Q: A lysine on one helix of Prochlorococcus phosphofructokinase lies where both chains of an antibody Fv meet this target. The target sequence is: MKIVHLVISGLFAIMLWWQYPVLASEEIEFKTYMNSWNENIEKASRYLKEAEAEFKRGDELQGCVKQRQAAKYGIKGTESLIKAFEISESTSDLSNIQSGLDKWKELRDFC

The starting Fv, numbered sequentially along each chain, is: VH: QVQLLESGGKLVKPGGSLRLSCAASGFTFSSYSMIWIRQAPGKGLEWISYIFGSGGRAIYADSLMGRFTISRDNAKNSLYLQMNSLRTEDTAVYYCAREGTNSSGRTFIVFAIDHWGQGTLVTVSS VL: DIVMTQSPLSLPVTPGEPASISCRSSQSFMPYLGRNLLEWYLQKPGQSPQLLIYLVSNRASGVPDRFSGSGSGTDFTLKISRVEAEDAGVYYCMQNDFFPATFGGGTKVEIK

Predicted structure:
């Protein structure tokens, strides 16, 4: 069983892939989904900060535009993370990841 | 203005059942996730249950051991907590709470509890 | 469940002096929004709790700028730069990154 390292850029998350053992035959697919998660959550975080700035400035229309953009990438990234955890058979974590997906969808649909 | 008004708290014997209600007004109820939080006399806050605004999914603290059921009626702007097999340790003030998604007015409240009811007291005693 | 440990449990403070409250999580967790859903609540005597800080460091509407939050990973801090009499009460941190959400045990701030 081979453990794949992912270094998540930014200050908000470090995910140690070596805690999620993956069969060697599935390593490339798992890494692809984890990279998709990392890329999309970074975009989601940037748009969420932009939404925050727009709301604090009193611009609700732009706040909602940025919030929907953040949620778009949050959903896409979290769906990738669900796929990665299905490959690694880490089922105890899937319930919480699914709840995170639902929070992103609420954020999208609010606006 | 946002209002959350709990009701149904009373004295109940151990093993009994009780249903709490929370009447919501001043916002689009179906757009917000809702939470029950309790506080035993002289003790801290305990998050106990959560229900998504879109309906259907509910989440519970492990300490409830399947004895409580959260539900909502979006047509009536109402949140409910059905409590069964009550024990003395369930004695608490029960708060209805709203999880924020965002807000106007130069604040950005995301998934924090932005409004609390005044609470309703449940006493479980022989 | 993630355990949130607050310190100190009781904090007597002279008016005008700073106060600092610590909150530590039992484990690091993945921030689904790219930021920790870490909140601070104040419960004044005889009142329902009220939101002070959300997303680690954002002040809720109407919260004075003497309140500030910071932290990352497992360690978070609420600071009051100059405590006033109206700041008395019990302060709670809460993590909302991982279901079930969990509160810290509380820090009672008393004005001497």

A: That lysine is the target's Lys103, which forms a salt bridge with heavy-chain Glu99 and a hydrogen bond with light-chain Asn96. All structures and binding effects here are computed, not measured, and may be mistaken.

Q: Heavy-chain Phe111 rests against the target's Lys103 and Leu107. Does Phe111Leu gain or lose affinity compared with the starting design?

A: It is predicted to lose a great deal, and no reliable bound structure emerges. Leucine is hydrophobic too, but probably covers those side chains less well than a flat ring.

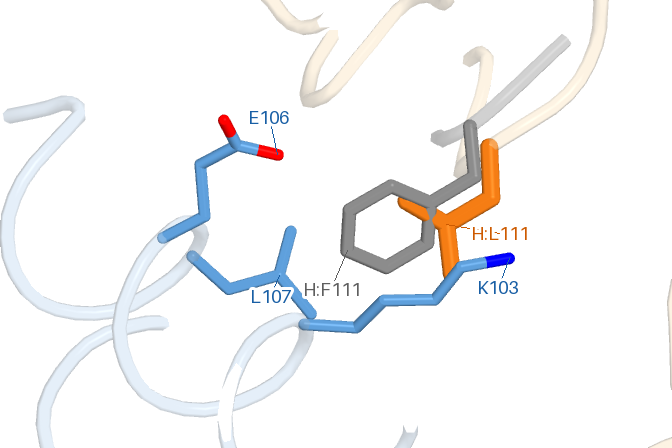
Heavy-chain Phe111Leu, old side chain gray and new orange, with the target's Lys103, Glu106 and Leu107 in blue. Each close-up shows one of several predicted models, with close polar atoms joined by dashes; some don't hold up in repeat predictions, and the text doesn't count them.

Q: Heavy-chain Tyr50 only grazes the target's Lys103 and Glu106. If we make Tyr50Leu, do we lose affinity?

A: Yes, predicted affinity falls sharply, and the binding position becomes uncertain. Such faint contacts don't explain that; the ring may support neighboring loops.

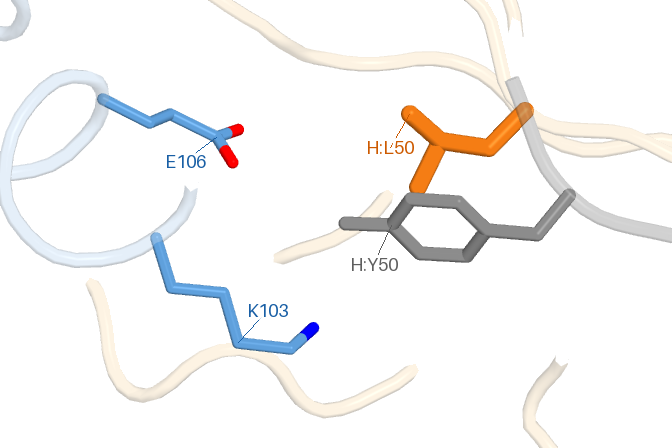
Heavy-chain Tyr50Leu near the target's Lys103 and Glu106.

Q: Light-chain Asn36 makes no lasting contact with the target. Is binding preserved in the Asn36Leu mutant?

A: Preserved and improved, by prediction, so this becomes the current lead. Leucine makes no lasting contact either, but light-chain Tyr32 now reaches the target's Asn96. The effect may be indirect, through the shape of their shared loop, CDR-L1.

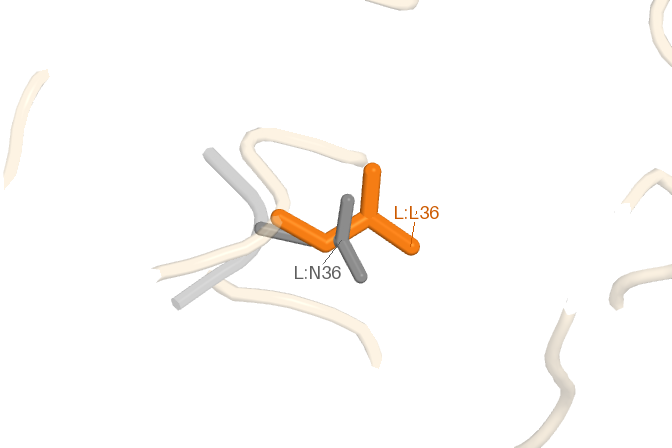
Light-chain Asn36Leu, with no target residue close enough to draw.

Q: Heavy-chain Ser33 hydrogen-bonds to the target's Glu106, and light-chain Met30 lies against the target's Trp37, Leu81 and Phe85. Do Ser33Gly and Met30Val together make the binder less effective?

A: Yes, far less effective in the model, which finds no trustworthy complex. Glycine lacks the hydroxyl and valine has less reach toward that hydrophobic patch, so either or both could be responsible.

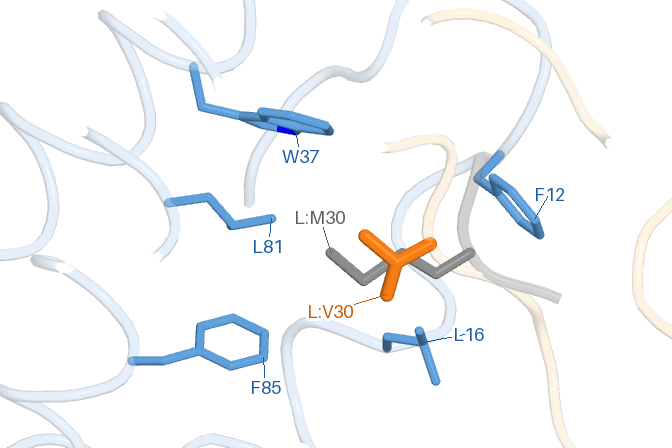
Light-chain Met30Val facing the target's Trp37, Leu81 and Phe85.

Q: Heavy-chain Ser31 touches the target's Phe110. Is the Ser31Arg version a better binder than the current lead?

A: No, it is predicted to be poorer. Arginine still touches Phe110, but light-chain Met30 and Pro31 lose the target's Trp37 and Phe12, respectively. The larger side chain may shift how the antibody sits.

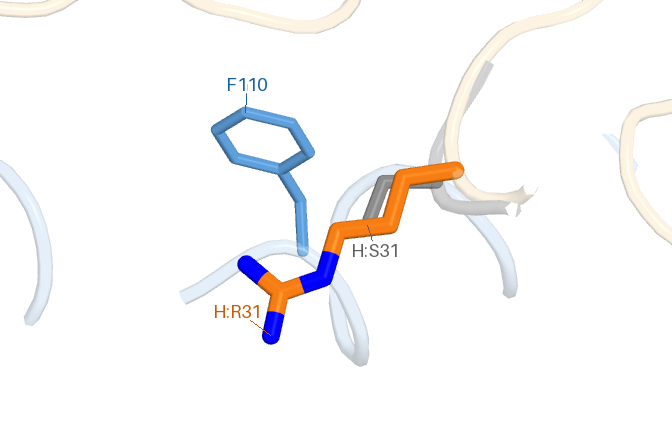
Heavy-chain Ser31Arg beside the target's Phe110.

Q: Heavy-chain Ile109, in CDR-H3, has no consistent target contact. Is Ile109Leu an upgrade or a downgrade?

A: A large predicted downgrade, with no dependable binding arrangement. Contacts don't account for it. Isoleucine branches closer to the backbone than leucine, which may help hold this loop in shape.

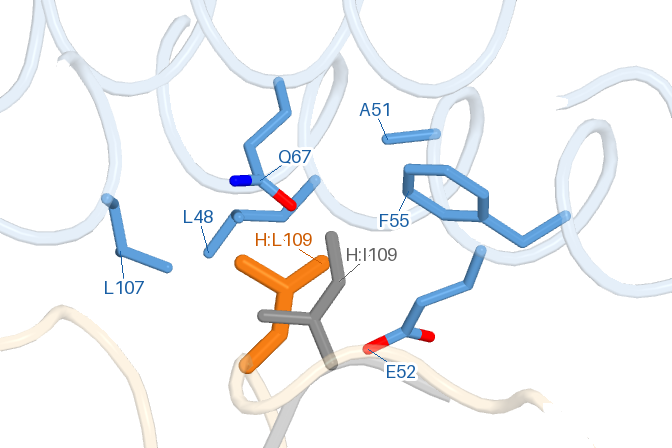
Heavy-chain Ile109Leu near the target's Leu48, Phe55 and Leu107.

Q: Light-chain Leu33 nestles against the target's Lys103 and Trp104. Does Leu33Phe gain or lose affinity?

A: It loses predicted affinity. Phenylalanine keeps Trp104 but gives up Lys103, while light-chain Met30 and Pro31 part from the target's Leu81 and Phe12. The ring may be too bulky to sit as leucine does.

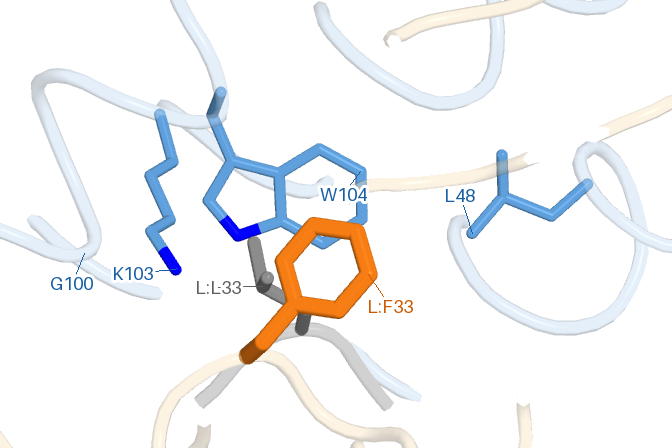
Light-chain Leu33Phe with the target's Lys103 and Trp104.

Q: Heavy-chain Phe111 still lies on the target's Lys103 and Leu107. If we make Phe111His, do we lose affinity?

A: Yes, computed affinity drops steeply, and the complex cannot be placed with confidence. Histidine is aromatic but smaller and more polar. Taken with the leucine result, this suggests the position needs both size and a hydrophobic face.

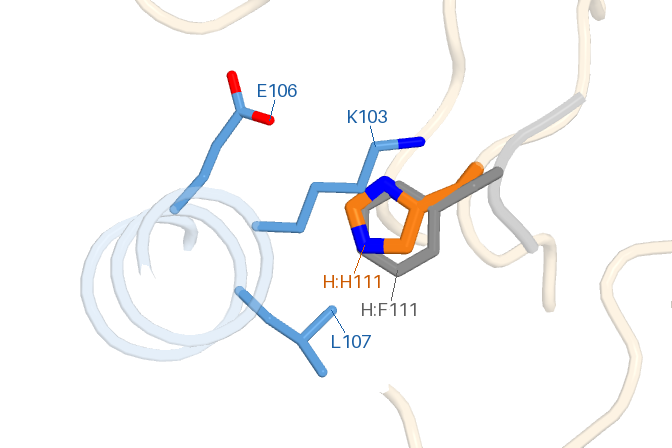
Heavy-chain Phe111His with the target's Lys103, Glu106 and Leu107.

Q: Heavy-chain Phe52 contacts the target's Ser99, Asp102 and Lys103, and the backbone of heavy-chain Gly53 hydrogen-bonds to the target's Glu106. Is binding preserved with Phe52Ile and Gly53Phe together?

A: No, predicted binding is greatly reduced, with no convincing bound structure. Isoleucine removes a broad packing surface, and a ring in place of glycine could crowd the backbone bond. Their effects cannot be separated.

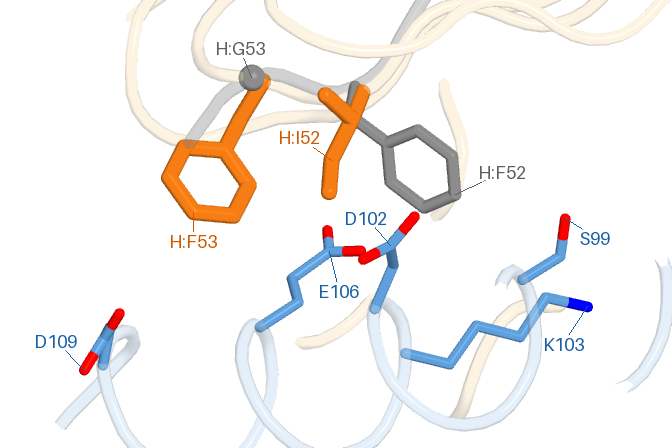
Heavy-chain Phe52Ile and Gly53Phe opposite the target's Ser99, Asp102, Lys103 and Glu106.

Q: Light-chain Phe99 leans on the target's Ser99 and Lys103, and its backbone hydrogen-bonds to the target's Asn96. Does Phe99Lys make the binder less effective?

A: Yes, it is expected to be less effective. The backbone bond survives, but the ring's packing goes and a positive charge arrives near the target's Lys103. Repulsion and lost packing probably outweigh contacts gained elsewhere, such as heavy-chain Phe108 with the target's Ala51.

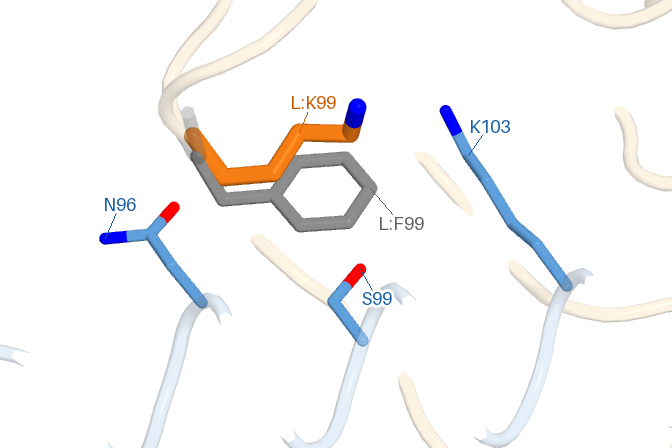
Light-chain Phe99Lys near the target's Asn96, Ser99 and Lys103.

Q: Heavy-chain Arg57 forms a salt bridge with the target's Asp102 and a hydrogen bond with the target's Ser99. Is the Arg57Ile version a better binder?

A: No, it is modelled as far poorer, and its placement is unreliable. Isoleucine's short, uncharged side chain can make neither interaction, which likely explains the loss.

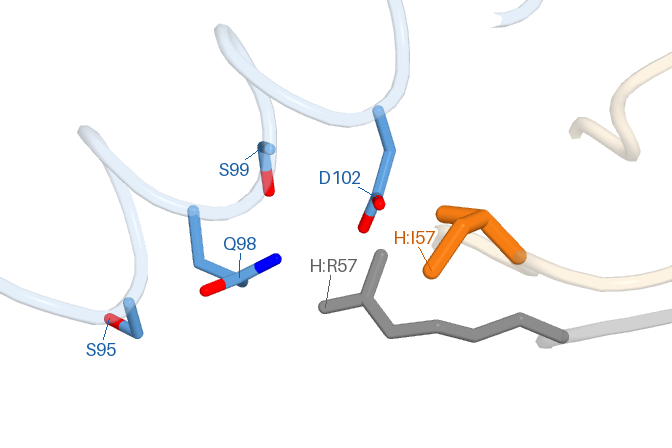
Heavy-chain Arg57Ile facing the target's Ser99 and Asp102.

Q: Back at heavy-chain Ser31, which touches the target's Phe110, is Ser31Leu an upgrade or a downgrade?

A: A predicted downgrade. Leucine keeps the Phe110 contact, so the contacts offer no explanation. Since charged arginine and hydrophobic leucine both fare worse, serine's small size or its hydroxyl may matter.

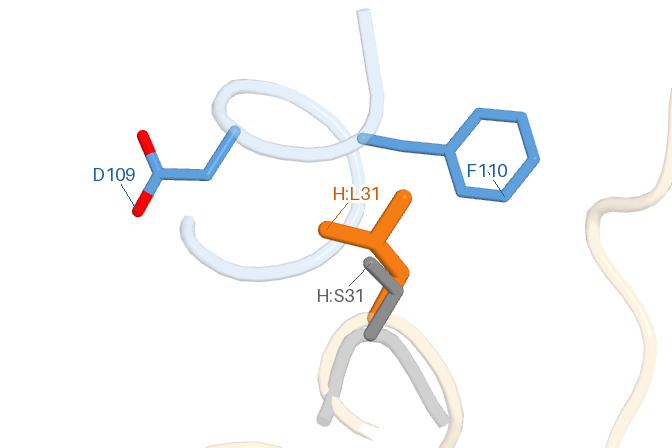
Heavy-chain Ser31Leu beside the target's Asp109 and Phe110.

Q: Light-chain Tyr32 meets the target's Leu81, Asn96 and Ile97, with a backbone hydrogen bond to the target's Trp104. Light-chain Phe98 also rests on the target's Asn96. Does combining Tyr32Leu and Phe98Asn gain or lose affinity?

A: It gains predicted affinity and becomes the current lead. Leucine keeps the backbone bond and trades Leu81 for the target's Gly100, while the new asparagine just brushes the target's Asn96. Light-chain Gly34 gains a backbone hydrogen bond to the target's Ser45, and light-chain Met30 moves from the target's Trp37 and Leu81 to Ile97. Smaller side chains may let the loops settle closer, though neither mutation can be credited alone.

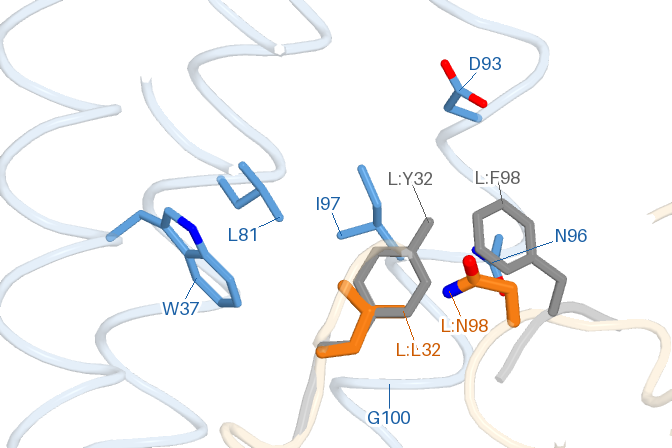
Light-chain Tyr32Leu and Phe98Asn with the target's Leu81, Asn96, Ile97 and Gly100.

Q: Light-chain Phe99 still touches the target's Ser99 and Lys103, with its backbone bonded to the target's Asn96. If we make Phe99His, do we lose affinity?

A: No, the prediction is a gain, making this the current lead. Histidine keeps those contacts and adds a hydrogen bond to the target's Ser99, while light-chain Met30 reaches the target's Asp93. A polar ring seems to suit this spot because it can both pack and hydrogen-bond, without lysine's full positive charge.

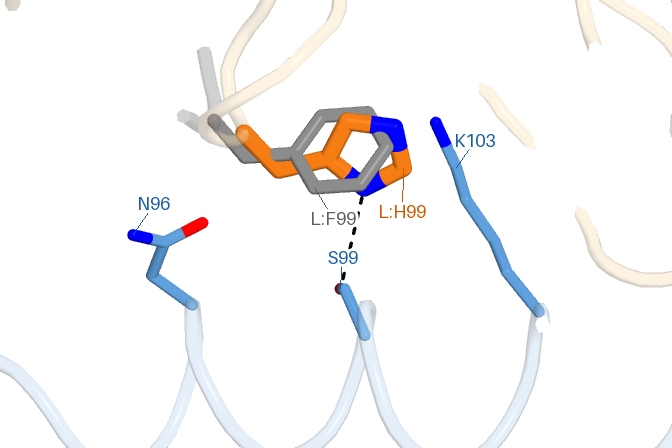
Light-chain Phe99His with the target's Asn96, Ser99 and Lys103.

Q: Heavy-chain Thr101 sits against the target's Phe110. Is binding preserved in the Thr101Gly mutant?

A: No, predicted binding is reduced. Glycine has no lasting target contact, heavy-chain Asn102 loses its hydrogen bond to the target's Gln67, and heavy-chain Arg106 leaves the target's Gly58. Light-chain His99 gains a hydrogen bond to the target's Lys103, but lost packing and a looser CDR-H3 probably cost more.

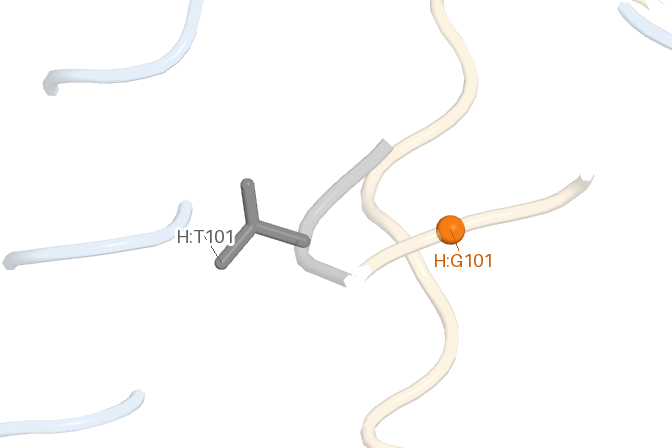
Heavy-chain Thr101Gly, with the old binder laid onto the new pose and no target residue close enough to draw.

Q: Light-chain Arg35 lies along the target's Lys49 and forms a salt bridge with the target's Glu52. Does Arg35Trp make the binder less effective?

A: Yes, less effective by prediction. Tryptophan contacts the target's Leu48 and Lys49 and hydrogen-bonds to its Ser45, but the salt bridge is gone. So are the hydrogen bonds from heavy-chain Asn102 to the target's Gln67 and from light-chain Asn96 to the target's Lys103. The new contacts apparently cannot repay those losses.

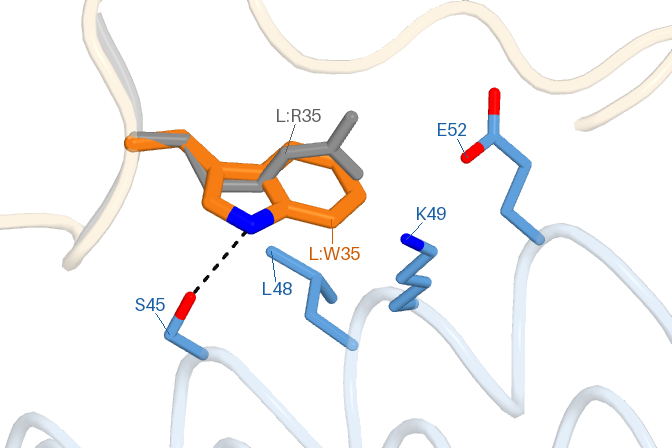
Light-chain Arg35Trp with the target's Ser45, Leu48, Lys49 and Glu52.

Q: Which design is best overall?

A: The one carrying light-chain Tyr32Leu, Asn36Leu, Phe98Asn and Phe99His, with the heavy chain unchanged. It is predicted to bind far better than the start, with a confidently modelled interface. Its sequence is: VH: QVQLLESGGKLVKPGGSLRLSCAASGFTFSSYSMIWIRQAPGKGLEWISYIFGSGGRAIYADSLMGRFTISRDNAKNSLYLQMNSLRTEDTAVYYCAREGTNSSGRTFIVFAIDHWGQGTLVTVSS VL: DIVMTQSPLSLPVTPGEPASISCRSSQSFMPLLGRLLLEWYLQKPGQSPQLLIYLVSNRASGVPDRFSGSGSGTDFTLKISRVEAEDAGVYYCMQNDNHPATFGGGTKVEIK

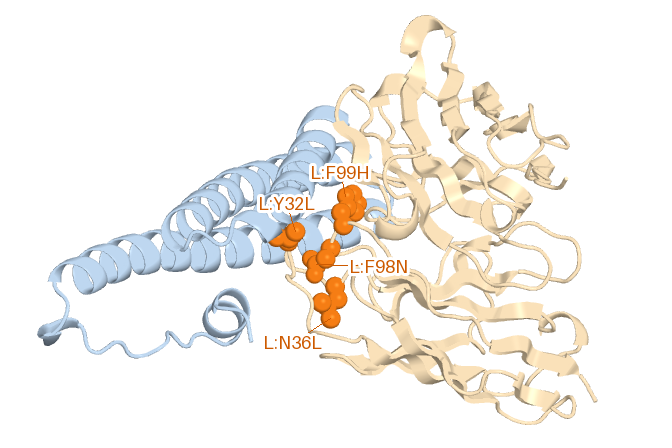
The final complex, target pale blue and binder pale orange, with side chains that differ from the start as orange spheres.

Q: What does this target want from a binder?

A: The predictions favor surrounding the target's Lys103 with complementary partners. Heavy-chain Phe111 supplies a large hydrophobic ring and light-chain His99 a polar one, while light-chain Leu33 adds aliphatic packing. Heavy-chain Glu99 provides the opposite charge, though its contribution is untested.

They also favor arginines at heavy-chain 57 and light-chain 35, facing the target's Asp102 and Glu52, and heavy-chain Ser31 and Thr101 against the target's Phe110. Heavy-chain Ser33, Phe52 and Gly53 around the target's Glu106 look worth keeping, as does light-chain Met30, although the evidence comes only from paired mutations. In the light chain, Leu36 is preferred, along with Leu32 and Asn98 as a pair.

The predictions argue against placing another lysine beside the target's Lys103, trading salt bridges for hydrophobic contact, and enlarging heavy-chain 31 or light-chain 33. They also warn against treating heavy-chain Tyr50 and Ile109 as expendable: both have little direct contact with the target, yet replacing either with leucine sharply lowers predicted binding.